Tuning a minibinder against a TnsA-like endonuclease subunit

The target is a TnsA-like heteromeric transposase endonuclease subunit from Mycobacteriaceae, possibly a single domain of it.

Target sequence: MTRVLACVDGSVQNLQVSSDVGSVQLEHTTPIREFFSWPGKRNYEGLYWSSTNRRHVEFESLLEREYLLAADNASDIVAIAAQPLALLWPRDTRGNRDHVADFFVRLANGDGRLVDVRSAKGAEKHAEQSALTRRVCDEIGWDYEVFTGLHPELAHNLRWLAGYRHDRSAPPTEVSGGTWPLAMFCTIPCPC

Our starting binder, of 92 residues: MKTYTLEELQRLGIRLNPKNVRALKGVPVTVEIRERDGRYTVELRDEDGNVLASARYTDPPEIVPIKVNTDHPRAEHAERVFAGVIFWLLRQ

Predicted complex (target, then binder):
């Protein structure tokens, strides 16, 4: 009875969780926050230009921006959508609030991955919600990832390559994501 | 047939993104809901009766396409408000 709420190509979708949801092109969604306010998230940090999508993707925290940096540099991710859906729990479910996922990514092999971005403390605090979300993803056939950050050295290097440089300087941009071992991404599949 | 202002829907608990509601300030709108035999027609209208957005669906709905009057200067914001109303109705 859990439902998936999304807007895909101008159509509102209110689907019961099933394996059939896996066929929905969630990489083509309008971010859920465009339609309604969601409690507990009031900061809007900005837009990240994604070379993968060839368009901007929304983020709501620096940690989400860090995820986008990693995902945009992963060779196996072919599309990234922000706030792709809300999970609507059954009305008689106590203590659970509807959950807006942070990202959905489409992999080159056709698989889907739902992503929640949380600090390490946030991941512990919301472990029950993440467990429920993982069960939904298992039923649909998506991977599910709780991203809590990159290794500090990798995060530093990705920020340098992605142009954090314009905060203080403008060093040359290198298209060299393939020169770094993708296994250093804590949340991204092996390098091609 | 039921007709609501956005203020009435907000009192009933709808939580629309406030940037879209603010963008329609000065364009008073109503939501009209008609039902016949499990077929729903929902329309967002301005004061002059122009339809800014509409949708039709049958119960139980899973996919609801939204038709938008793209000529209206506030069309994008009207679409967002209307989609939010549709989401809210589907949860009722």
């Amino acid at each position: 009875m859990t439902r998936v709420l999304a807007c895909v190509d101008g159509s509102v979708q209110n689907l019961q969780v099933s394996s059939d949801v896996g066929s929905v092109q969630l990489e083509h969604t309008t971010p859920i926050r465009e339609f309604f306010s969601w409690p507990g998230k009031r900061n809007y940090e900005g837009l990240y230009w994604s070379s993968t999508n060839r368009r901007h993707v929304e983020f709501e925290s620096l940690l989400e921006r860090e995820y986008l940096l990693a995902a945009d540099n992963a060779s196996d991710i072919v599309a990234i959508a922000a706030q792709p859906l809300a999970l609507l729990w059954p009305r008689d479910t106590r203590g659970n609030r509807d959950h807006v996922a942070d990202f959905f990514v489409r992999l080159a092999n056709g698989d889907g991955r739902l992503v929640d971005v949380r600090s390490a403390k946030g991941a512990e605090k919301h472990a029950e919600q993440s467990a429920l979300t993982r069960r939904v993803c298992d039923e649909i056939g998506w991977d599910y990832e709780v991203f809590t950050g990159l290794h500090p050295e990798l995060a530093h290097n990705l920020r340098w390559l992605a142009g954090y440089r314009h905060d203080r300087s403008a060093p040359p941009t290198e298209v060299s994501g393939g020169t770094w071992p993708l296994a250093m991404f804590c949340t991204i599949p092996c390098p091609c | 047939m039921k007709t609501y202002t956005l203020e009435e829907l907000q009192r009933l608990g709808i939580r629309l993104n406030p940037k879209n509601v603010r963008a329609l300030k000065g364009v008073p709108v109503t939501v009209e809901i008609r039902e016949r035999d499990g077929r729903y027609t929902v329309e967002l209208r301005d004061e002059d009766g122009n339809v800014l957005a509409s949708a039709r669906y049958t119960d139980p709905p899973e996919i609801v396409p939204i038709k938008v009057n793209t000529d209206h200067p506030r069309a994008e914001h009207a679409e967002r408000v209307f989609a939010g109303v549709i989401f809210w109705l589907l949860r009722q």

The site includes the target's strand and loop residues from R3 to L15, a helical turn and loop from I32 to P39, and L88, R91 and D98. All structures and outcomes here are model predictions, untested by experiment. Mutations are always in the binder, and each design is built on and compared with the reference, the best design so far.

Is the P28G+I63T+R80K version a better binder than the start? Yes, it is predicted to be, and it becomes the reference. On a binder strand, T63 still packs against target Q13 and adds a hydrogen bond to it. K80, in the third helix, keeps arginine's salt bridge to target E34 and its packing on E34 and F35. Loop position 28 makes no lasting contact either way. The new hydrogen bond may help, but no mutation is isolated.

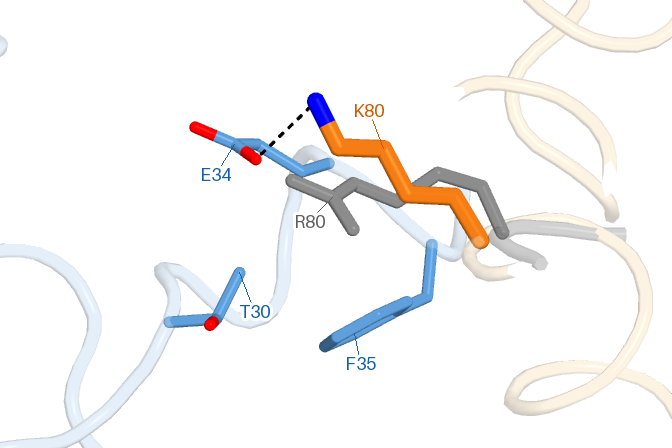
R80K beside target E34 and F35, with the old side chain gray, the new one orange and target residues blue. These views use one predicted model apiece and draw its polar contacts as dashes; the text follows the consensus of the predictions, so the two can differ.

True or false: N17Y+K80R+R91E makes a weaker binder. True, by prediction. In a binder loop, Y17 loses asparagine's hydrogen bond to the backbone of target R33, while R80 keeps lysine's contacts. Binder position 91 trades a salt bridge with target D98 for a like charge nearby, and loses a backbone hydrogen bond. Either 17 or 91 could explain the drop.

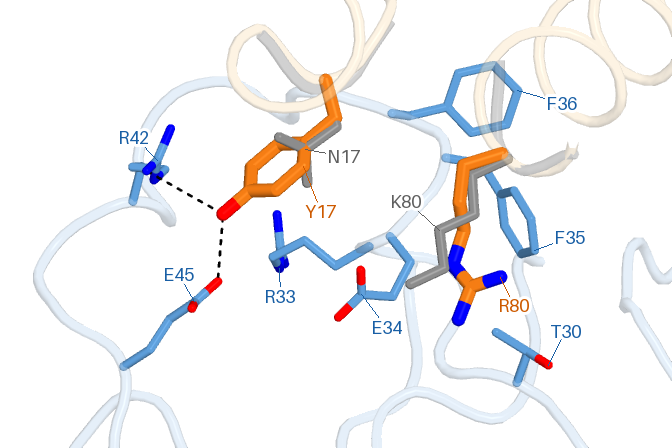
N17Y and K80R with target R33, E34, F35 and F36.

Does R15H+L16D+R91N tend to improve or spoil binding? It is predicted to spoil it badly, leaving no reliable bound structure. In the reference, binder R15 pairs its backbone with target S37 and rests on P39, binder L16 grazes target F35 to S37, and binder R91 bridges to target D98. Removing two positive charges and putting an acid near aromatic rings could each hurt.

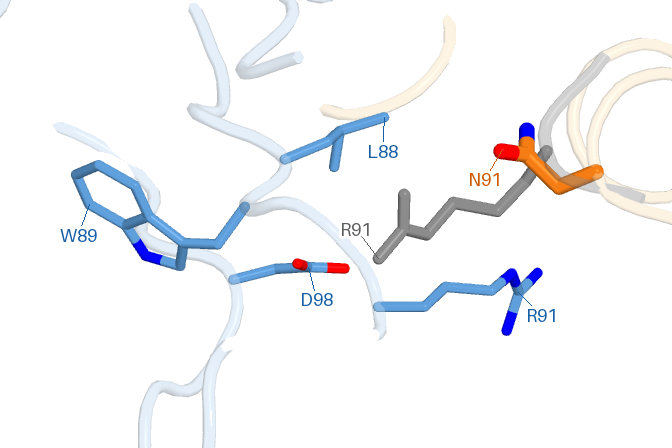
R91N laid onto the earlier design's pose, with target L88, R91 and D98.

Does L16A+F87M sacrifice binding strength? Yes, heavily in the prediction, and the binder cannot be placed with confidence. Its F87, in the third helix, normally nestles among target L5, A6, C7, V12, I32, F35 and F36. Flexible methionine probably fills this hydrophobic pocket less well than a ring, though shortening L16 may also disturb the binder's loop.

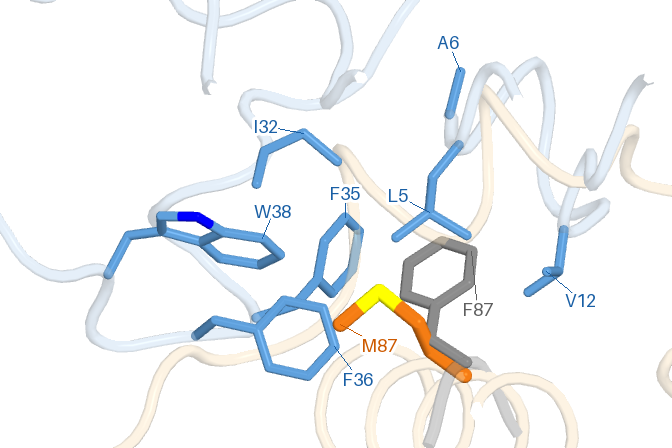
F87M laid onto the earlier design's pose, among target L5, V12, I32, F35 and F36.

Is binding preserved, improved or reduced after N20R+V64I+A83R? Reduced, the model says. R20, in the second helix, exchanges a hydrogen bond to target E34's backbone for a salt bridge with that residue. I64 keeps its backbone pairing with target V12. Position 83 leaves target F35, its arginine reaching C7 and T30. Meanwhile binder K80 loses its salt bridge and N17 both hydrogen bonds, so the new contacts seem to come at the expense of established ones.

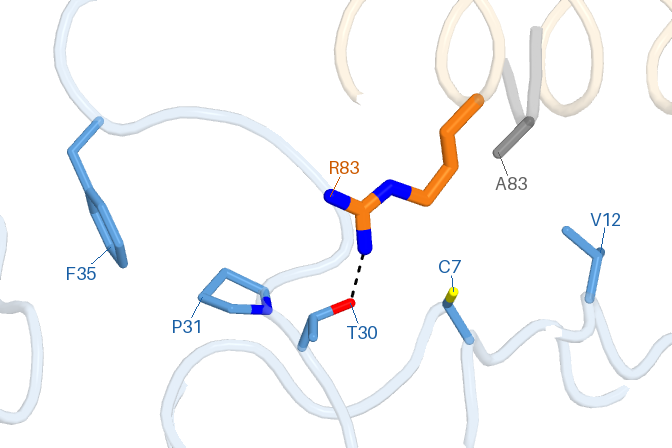
A83R with target C7, T30 and F35.

Would P61F strengthen the grip? No, the predicted grip weakens. Proline in this binder loop only brushes target N14, and phenylalanine only brushes R3 and N14. The contacts do not explain the loss; perhaps proline's rigidity helps position the neighboring strand.

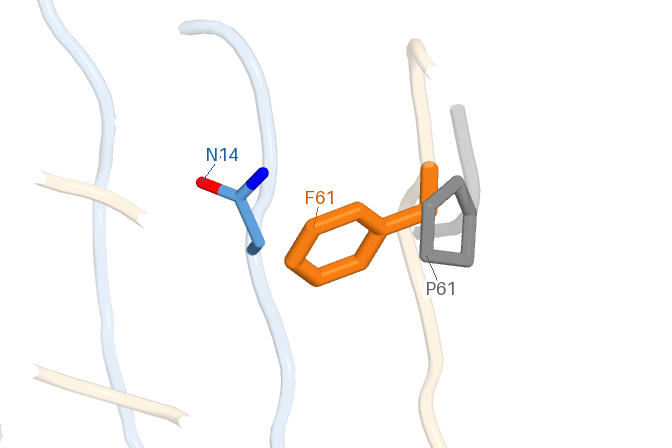
P61F near target N14.

Is the N20E+K80E version a better binder than the reference? No, it is predicted to be far poorer. E20 loses its hold on target E34, and E80 replaces a salt bridge with a like charge beside that same glutamate. Binder N17 picks up a hydrogen bond to E34's backbone but slips off target F36. Charge repulsion is a likely cause.

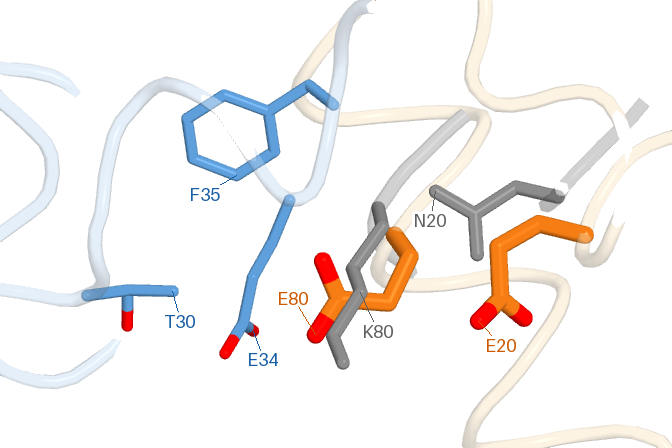
K80E and N20E with target E34 and F35.

True or false: V64T+K80E weakens the binder. True, and the computed loss is large. T64 retains the backbone pairing with target V12, but E80 again confronts target E34, and binder R15 comes off target P39. Both designs with E80 fare badly, which points toward its charge, although each carries another mutation.

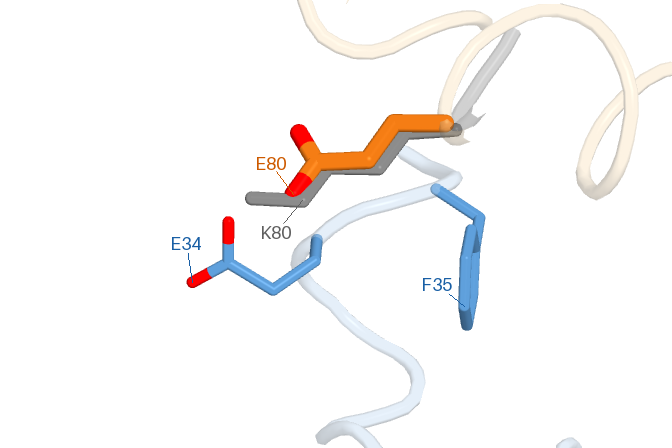
K80E beside target E34 and F35.

Does K80Y+F87M tend to improve or spoil binding? It is expected to spoil it severely, and no convincing complex emerges. Tyrosine cannot form lysine's salt bridge with target E34, and methionine again removes the ring from the pocket. Suspicion of F87M grows, but it has not been tried alone.

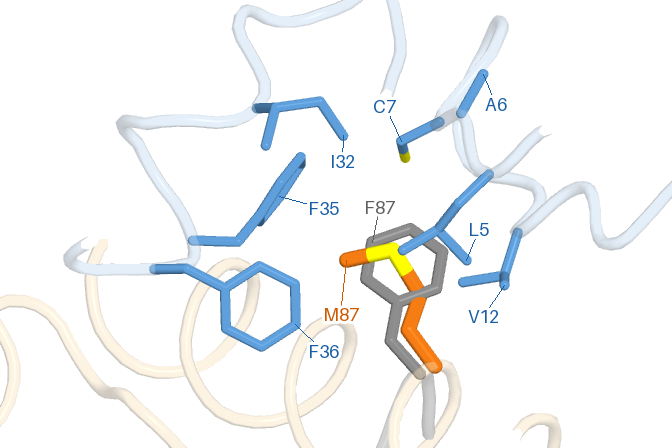
F87M laid onto the earlier design's pose, with target L5, C7, V12, I32, F35 and F36.

Does N20H sacrifice binding strength? No, predicted strength is about the same, and the reference stays. Histidine keeps the hydrogen bond to target E34's backbone and adds one to its side chain, while binder K80 loses its salt bridge. One partner for E34 may simply be standing in for another.

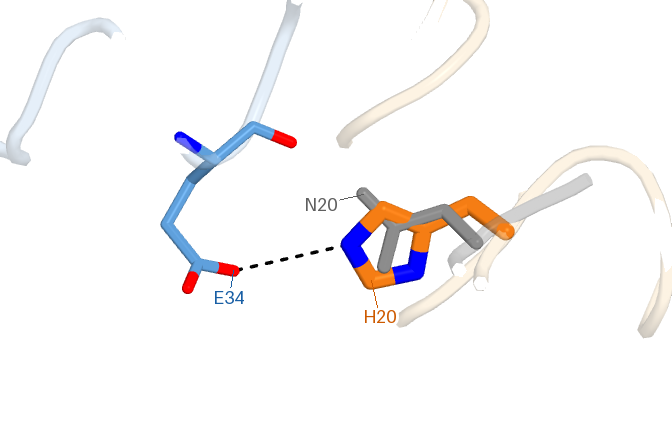
N20H beside target E34.

Is binding preserved, improved or reduced with R15K+N20D? Reduced, in the prediction. K15 keeps the backbone pairing with target S37 but no longer packs on P39. D20, an acid where a neutral amide donated a hydrogen bond, hardly reaches target E34. Binder N17 also loses its hydrogen bonds to target R33 and F35, suggesting that the whole loop sits less snugly.

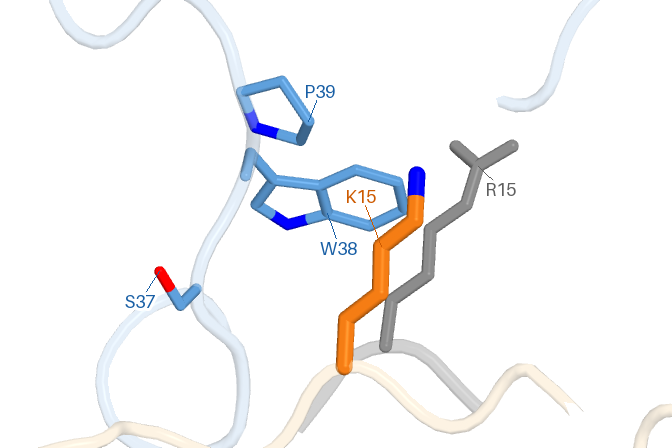
R15K with target S37, W38 and P39.

Would K80W+I86W+F87W strengthen the grip? No, the modelled grip is far weaker, with no dependable binding arrangement. Three tryptophans replace residues that contacted target E34, V12 and the hydrophobic pocket. So much bulk on one helix probably cannot fit, and the charge at 80 is gone too.

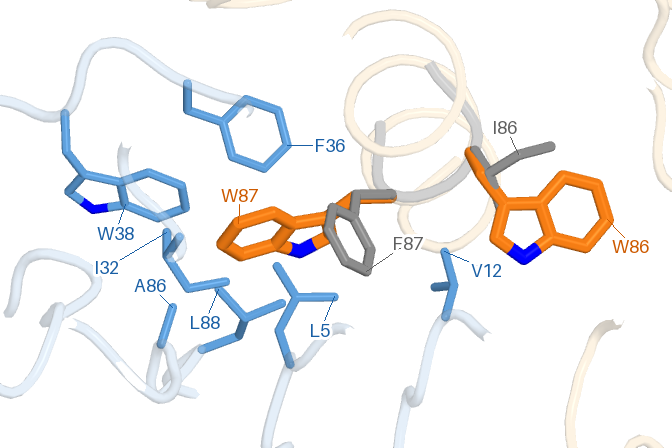
F87W and I86W laid onto the earlier design's pose, with target L5, V12, I32, F36 and W38.

Is the N17Y version a better binder than the reference? No, it is predicted to be poorer. Tyrosine still packs on target E34 and F36, but the hydrogen bonds to the backbones of R33 and F35 vanish. This isolates a mutation seen earlier in company, and suggests that asparagine's small amide anchors the loop in a way a large ring cannot.

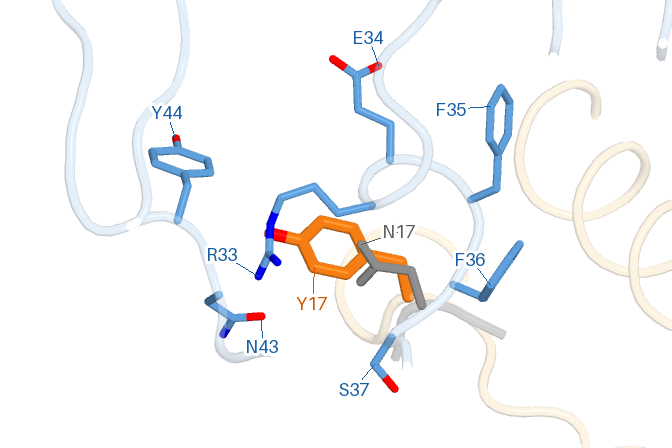
N17Y with target R33, E34, F35 and F36.

True or false: E62T+I86L makes a weaker binder. False, it is predicted to be stronger, and it becomes the reference. T62, just before the binder strand, keeps the backbone pairing with target N14 and the packing on L15. L86 lies against target V12, as isoleucine did. Unchanged contacts leave the gain unexplained, though threonine generally suits extended backbones and leucine suits helices.

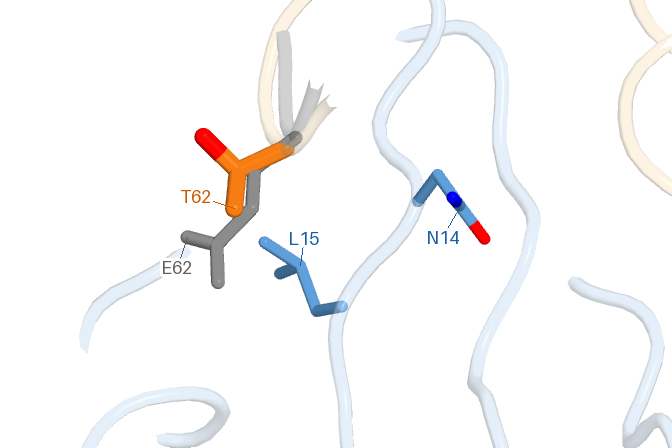
E62T with target N14 and L15.

Does T63Y+V64S tend to improve or spoil binding? It is predicted to spoil it greatly, and the binder's position becomes uncertain. In the reference, T63 hydrogen-bonds to target Q13 and V64 pairs with the backbone of target V12. Tyrosine may be too large here, and serine favors strands less than valine, so the pairing may come undone.

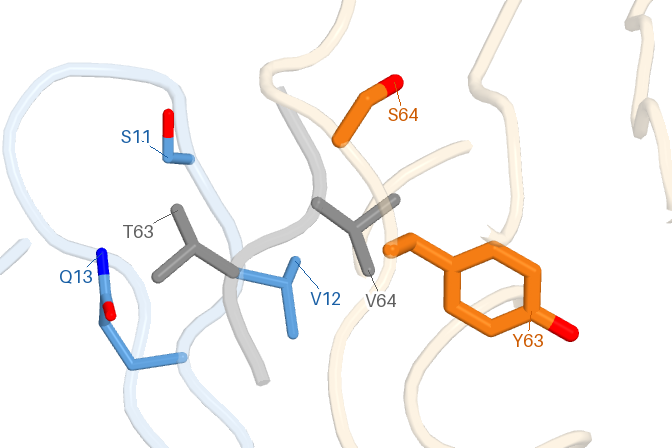
T63Y and V64S laid onto the earlier design's pose, with target S11, V12 and Q13.

Does F82H sacrifice binding strength? No, predicted strength improves, and this becomes the reference. Neither residue at this third-helix position holds a contact with the target, yet binder F87 and R91 now pack on target W38. The effect appears indirect, perhaps through a change in how the helix sits.

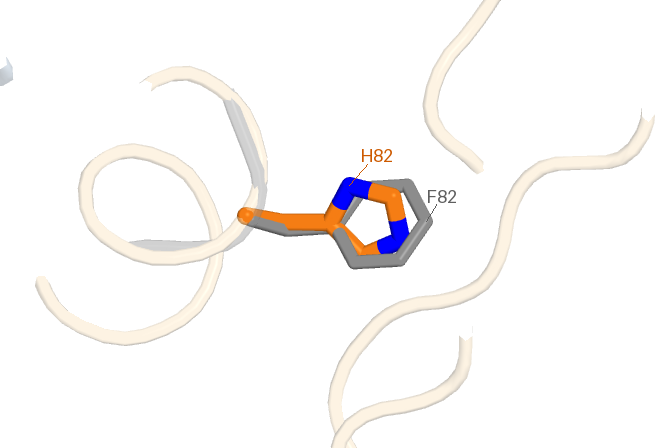
F82H, with no target residue close enough to be drawn.

That design is the overall best. It carries P28G+E62T+I63T+R80K+F82H+I86L, has a confidently modelled interface, and is predicted to bind far better than the start.

Final sequence: MKTYTLEELQRLGIRLNPKNVRALKGVGVTVEIRERDGRYTVELRDEDGNVLASARYTDPPTTVPIKVNTDHPRAEHAEKVHAGVLFWLLRQ

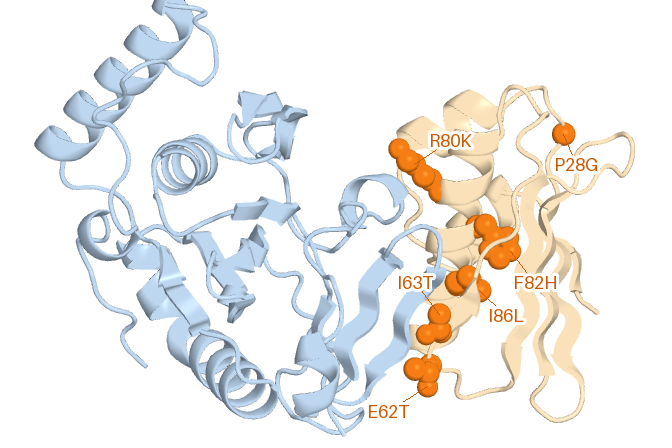
The final complex, with the target pale blue, the binder pale orange and side chains that differ from the start as orange spheres.

What does this target want? The predictions favor backbone pairing from binder positions 62, 64 and 66 to target N14, V12 and G10, with proline at 61 and threonine at 62 and 63. They favor a loop in which R15 rests on target P39, N17 hydrogen-bonds to the target backbone, and a neutral donor at 20, asparagine or histidine, meets target E34. On the binder helix, the favored design has lysine at 80 for target E34, small alanine at 83 against F35, leucine at 86 on V12, phenylalanine at 87 in the hydrophobic pocket and arginine at 91 for D98, with histidine at 82 helping indirectly.

The predictions disfavor acids facing target E34 or D98, large rings at binder positions 17 and 61, and crowding the helix with tryptophans. Every design that replaces binder L16 or F87 also fares badly, though always alongside other mutations, so both are best left in place.